# Substitutions in a minibinder against a DUF7673 domain-containing protein

The target was a DUF7673 domain-containing protein from an unclassified Phenylobacterium.

Target sequence: MDEETKIALARLVALASEDTSGSRVAANFLLAWWNAAELGGFDPTEMWLLDELAVRDLLQVASFIGRNNVYPDALIGREAILGLIARWRGRVTAD

Starting binder sequence: MSSHSPEGREERRRRKRRKLRLISKLIDLLKRMAAEEKDPFLKKVIQIFIQLQKAAFERVAAEP

Backbone model:
Amino acid sequence: MDEETKIALARLVALASEDTSGSRVAANFLLAWWNAAELGGFDPTEMWLLDELAVRDLLQVASFIGRNNVYPDALIGREAILGLIARWRGRVTAD
Amino acid sequence: MSSHSPEGREERRRRKRRKLRLISKLIDLLKRMAAEEKDPFLKKVIQIFIQLQKAAFERVAAEP
Repeated sequence: MDEETKIALARLVALASEDTSGSRVAANFLLAWWNAAELGGFDPTEMWLLDELAVRDLLQVASFIGRNNVYPDALIGREAILGLIARWRGRVTAD
Repeated sequence: MSSHSPEGREERRRRKRRKLRLISKLIDLLKRMAAEEKDPFLKKVIQIFIQLQKAAFERVAAEP
């Protein structure tokens, strides 16, 4: 994974760990990447809630996803993903 | 169910106008990003998102 994408992903994860409308959108994107069937898909119109930097970061990561057969837990760790699930989905997907 | 009252209809119209403005702003941002993007794959991804937002604009505009 290139440095630019690594930085963009780290910023999206940090945003998803906050408590704003943009945080929810970032989390929806990351969780859909991990398991849309169980956690819900990503609605691209929700990007209108993101500031410009977050839109750029999201699109940078989306480009990476389109070119790589890897899931986010391999990149940011399973604990980070489980933390986002607990924060934004509660018990819906708990094992 | 106040969504069908005069107050409810006006509130729906205000939300619709706000959505359209925000979708327009997002489309403008995406167009600027696509114009400056050097990576051809990322540029294509941005163009796809522009089309998705244009379709969303049309759906919202068609709402009563």

All structures and effects on binding here were a prediction model's educated guesses, and none was measured.

## F49Y

The binder's Phe49, in helix 2, rested against Pro44, Met47 and Leu59 of the target. Changing it to tyrosine was a probable impairment, and a large one. The variant could not be placed on the target with confidence. Tyrosine adds only a hydroxyl, so the likely cost was burying a polar group among nonpolar side chains.

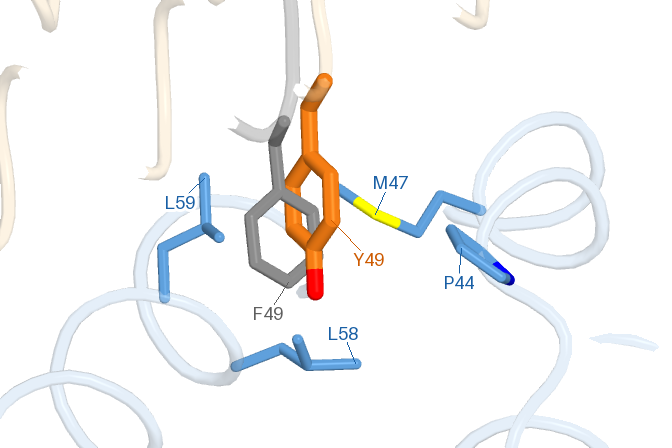
F49Y beside target Pro44, Met47, Leu58 and Leu59, with the old side chain in gray, the new one in orange and target residues in blue. Throughout, dashed lines are the polar contacts of just the one model drawn; only those that persist from model to model count as bonds in the text.

## M33F

Met33, in binder helix 1, touched the target's Arg56 and Leu59. The M33F variant showed greatly improved predicted binding and became the parent sequence for the substitutions that followed.

Phe33 kept both contacts and added target Val55. Elsewhere, binder Ile46 now met target Leu59, and binder Phe49 reached target Leu58. In this background, the broad ring may have helped both helices settle against the hydrophobic patch.

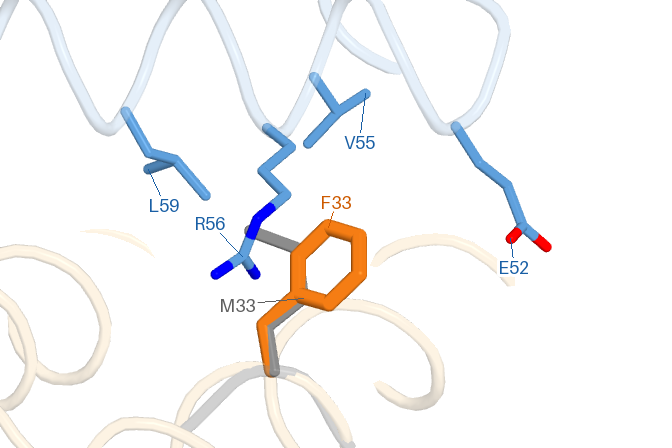
M33F with target Glu52, Val55, Arg56 and Leu59.

## F49H

In the new parent sequence, binder Phe49 lay among target Pro44, Met47, Leu58, Leu59 and Ala62. With histidine there, the design was predicted to be a far looser binder. No reliable complex emerged. Histidine is aromatic but smaller and more polar, which probably suited this greasy site poorly.

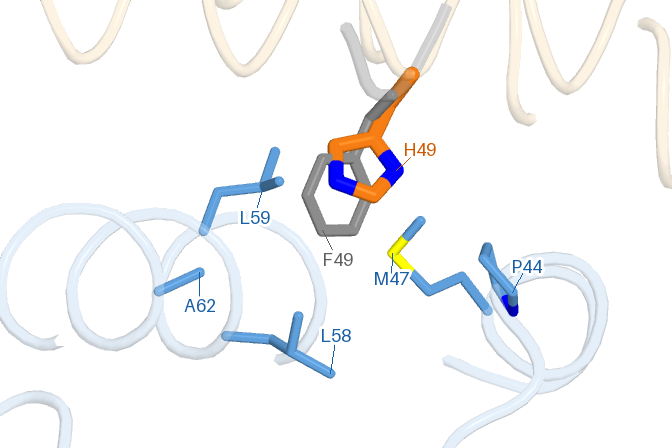
F49H with target Pro44, Met47, Leu58, Leu59 and Ala62.

## L30Q

Leu30, in binder helix 1, leaned on the target's Leu59. Modelled binding after L30Q was far worse than that of the parent sequence, and the binder's placement became uncertain. Glutamine presumably brought an amide into the hydrophobic cluster without a partner to repay the loss of water.

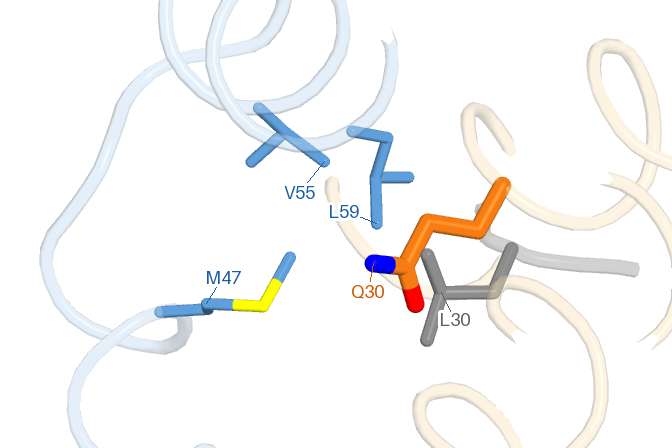
L30Q with target Met47, Val55 and Leu59.

## F33G

The binder's Phe33 covered target Val55, Arg56 and Leu59. Predicted affinity with glycine there declined steeply from the parent sequence. There was no dependable bound structure to inspect, but removing the side chain likely left a gap, and glycine also tends to destabilize helices.

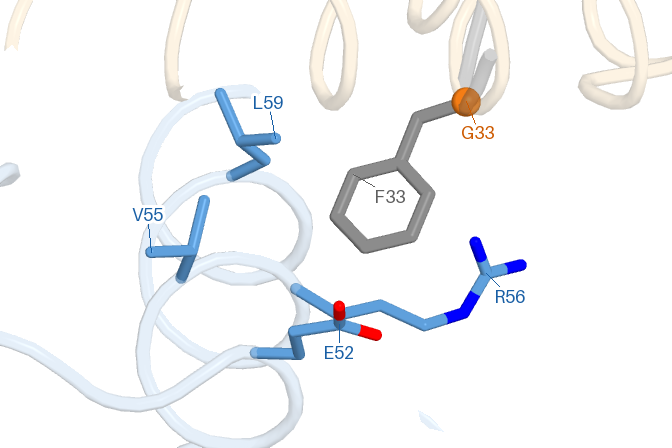
F33G laid onto the parent sequence's pose, with target Glu52, Val55, Arg56 and Leu59.

## L29I

Binder Leu29, in helix 1, sat against target Glu52 and Val55. With L29I included, the binder was expected to underperform the parent sequence by a wide margin. No convincing binding mode remained. Isoleucine is the same size as leucine but branches closer to the backbone, so shape or helix preference may have mattered, although the contacts alone did not explain so large a drop.

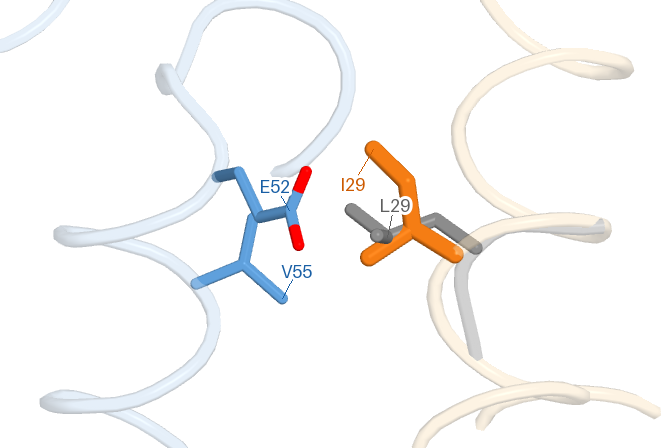
L29I with target Glu52 and Val55.

## L26R

Leu26, in binder helix 1, nestled among the target's Met47, Trp48 and Val55. Arginine at this position was a probable severe impairment. The model found no trustworthy fit, plausibly because a long, charged side chain was costly to bury in that hydrophobic spot.

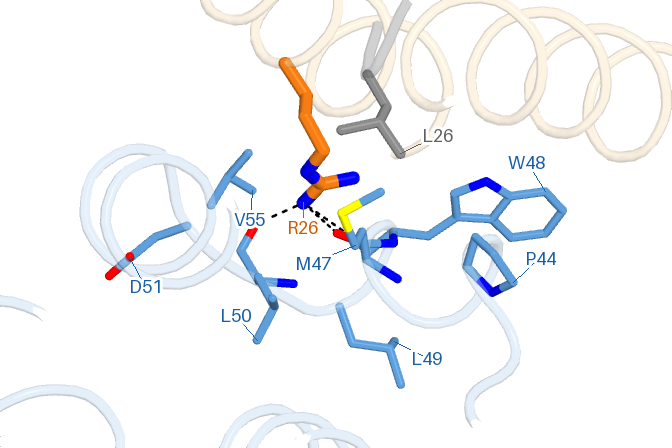
L26R with nearby target residues, including Met47, Trp48, Asp51 and Val55.

## F33V

This substitution put valine in place of binder Phe33, whose ring spanned target Val55, Arg56 and Leu59. The variant showed sharply reduced predicted binding, with no well-defined position on the target. Valine is hydrophobic, but it was probably too short to reach across the patch, and its branching is less favorable in a helix.

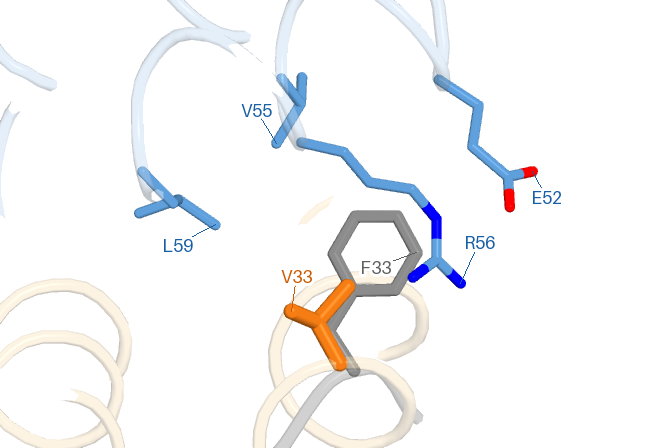
F33V with target Glu52, Val55, Arg56 and Leu59.

## F49L

Leucine replaced binder Phe49 in the site lined by target Pro44, Met47, Leu58, Leu59 and Ala62. The result was modelled as a much looser binder than the parent sequence, and its contacts could not be assigned reliably. Since leucine is also nonpolar, the site seemed to need the ring's volume or flat shape.

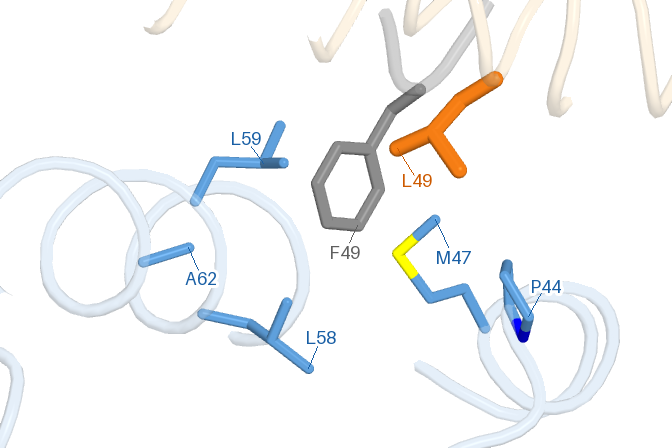
F49L with target Pro44, Met47, Leu58, Leu59 and Ala62.

## R32M

Arg32, in binder helix 1, formed a salt bridge with the target's Glu52. Computed binding after R32M was far worse than that of the parent sequence. The complex was no longer confidently predicted. Methionine keeps much of arginine's length but has no charge, which suggested that the ion pair was an important anchor.

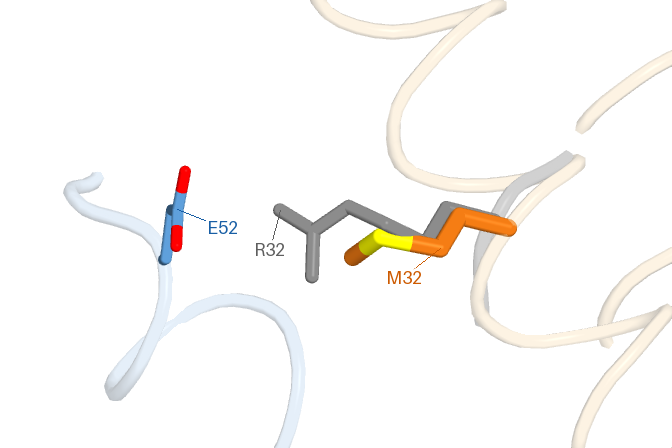
R32M with target Glu52.

## F49M

Here methionine stood in for binder Phe49, the neighbor of target Pro44, Met47, Leu58, Leu59 and Ala62. Expected affinity fell far below that of the parent sequence, and no credible bound arrangement appeared. A flexible nonpolar chain apparently could not fill the site as the rigid phenyl ring had.

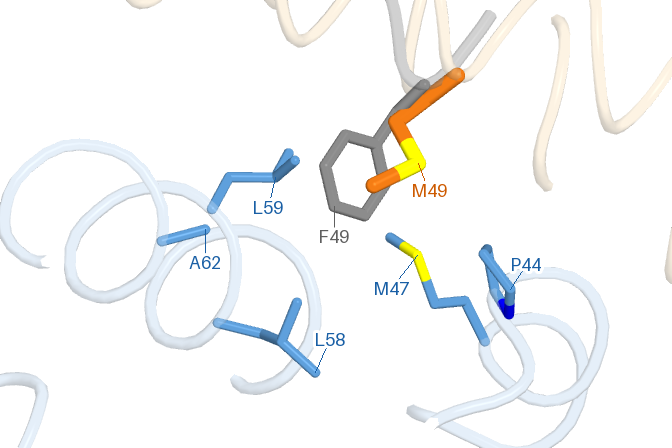
F49M with target Pro44, Met47, Leu58, Leu59 and Ala62.

## L42K

Leu42, near the start of binder helix 2, contacted target Leu59 and Ser63. With L42K included, the binder was predicted to outbind the parent sequence, and the substitution was carried forward alongside M33F.

Lys42 gave up Leu59, stayed against Ser63 and made a hydrogen bond to target Gln60. Binder Phe33 also picked up target Glu52. Lysine probably suited this more polar edge of the patch because its carbon chain could still pack while its amine reached a polar partner.

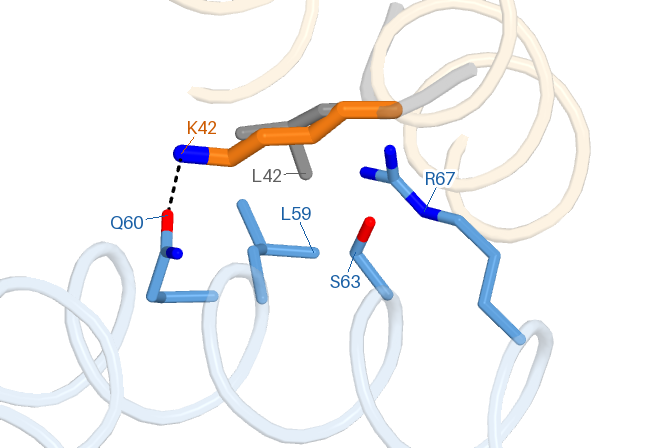
L42K with target Leu59, Gln60, Ser63 and Arg67.

## K19R

Lys19, in binder helix 1, only grazed the target's Trp48. Swapping it for arginine was a probable wash and was not kept. Arg19 made the same glancing contact, so trading one long, positive side chain for another seemed to change little.

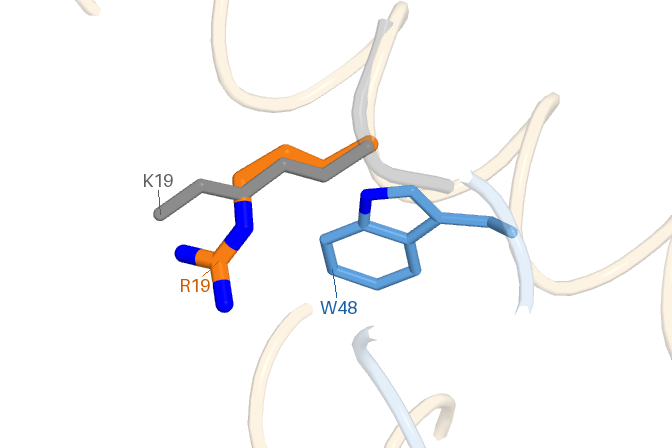
K19R with target Trp48.

## A56Y

Ala56, in binder helix 2, lay against the target's Thr45. The A56Y variant showed heavily reduced binding in the prediction and had no reliable placement. A spot where a methyl group already met the target probably lacked room for a tyrosine ring.

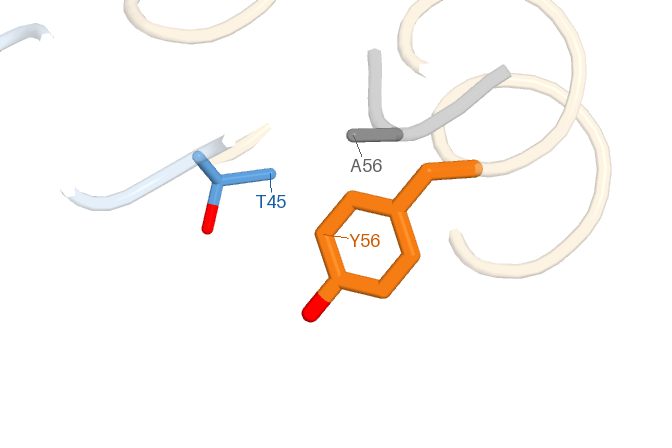
A56Y with target Thr45.

## F33M

This substitution restored methionine at binder position 33, where phenylalanine now touched target Glu52, Val55, Arg56 and Leu59. The resulting design was predicted to be about as tight a binder as the parent sequence, so Phe33 stayed.

Met33 reached only Arg56 and Leu59, as it had at the start. The contacts did not explain why the ring mattered so much earlier and so little here. The backgrounds differed only by L42K, so Lys42 may have made the binder less dependent on it.

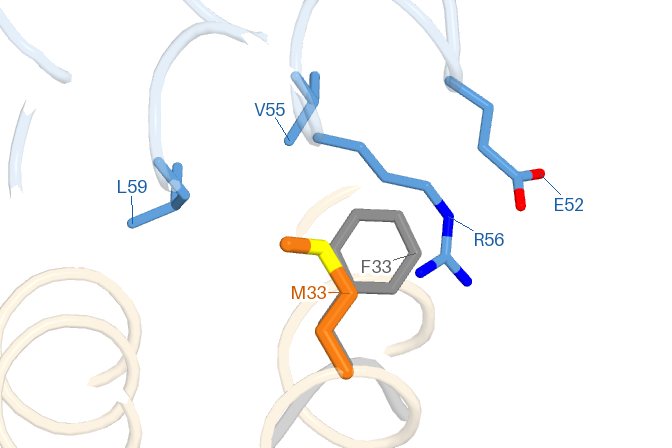
F33M with target Glu52, Val55, Arg56 and Leu59.

## S3A

Ser3, in the binder's N-terminal loop, had no lasting contact with the target. Predicted binding after S3A was on par with that of the parent sequence, and the substitution was left out. Ala3 found no steady partner either, as might be expected of a loose tail. Binder Lys19 settled onto target Trp48, with no evident benefit.

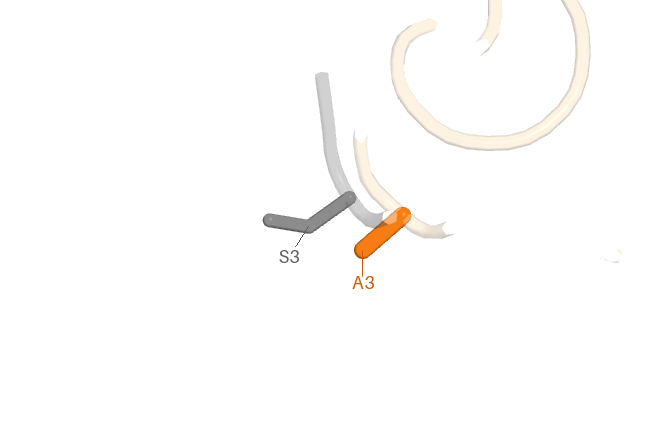
S3A, with no target residue near enough to be drawn.

## I23A

Ile23, in binder helix 1, pressed on the target's Trp48. Predicted affinity with alanine there improved over the parent sequence, and I23A was kept.

Ala23 still touched Trp48, while binder Lys19 now packed against that ring and binder Gln53 hydrogen-bonded to it. In exchange, binder Phe49 lost target Pro44 and binder Ala56 lost target Thr45. The smaller side chain may have let the two helices close around Trp48 more comfortably.

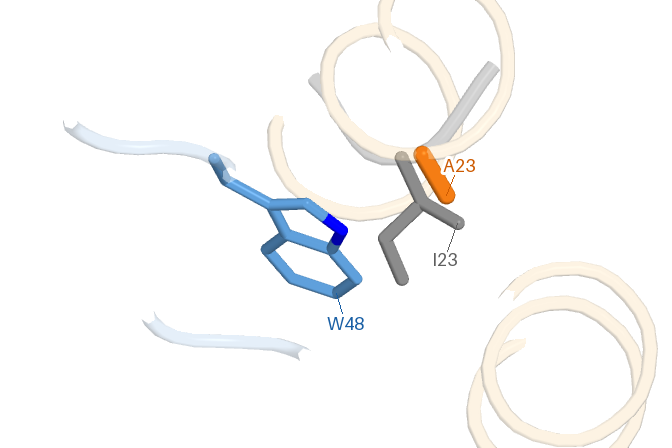
I23A with target Trp48.

## The final design and what this target wanted

The best design carried M33F/L42K/I23A. Its predicted binding was far better than that of the starting binder, and its interface was modelled with confidence.

Final binder sequence: MSSHSPEGREERRRRKRRKLRLASKLIDLLKRFAAEEKDPFKKKVIQIFIQLQKAAFERVAAEP

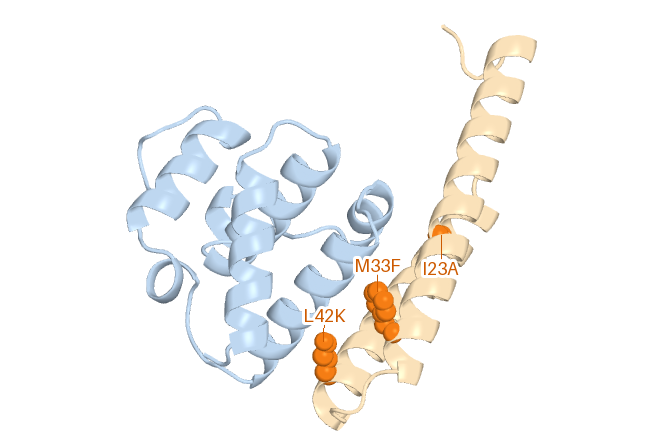
The whole final complex, with the target in pale blue, the binder in pale orange and the side chains that differ from the start as orange spheres.

The predictions favored a closely fitted hydrophobic core over the target's Met47, Val55, Leu58 and Leu59. Binder position 49 needed phenylalanine, with tyrosine, histidine, leucine and methionine all faring far worse. Position 33 called for a large nonpolar side chain: phenylalanine served, methionine matched it once Lys42 was present, and glycine and valine did poorly. Leucine was preferred at binder positions 26, 29 and 30, though each was compared with only one alternative.

Around that core, the predictions favored binder Arg32 paired with target Glu52, Lys42 reaching target Gln60, and a small residue at position 23 beside target Trp48. The final model also had binder Asp39 in a salt bridge with target Arg67, and binder Gln53 hydrogen-bonded to the target's Pro44 backbone and Trp48, but neither position was varied.

The changes to avoid, as modelled, were polar or charged groups in the core, shorter or differently branched core side chains, loss of the charge at binder position 32, and a bulky ring at position 56.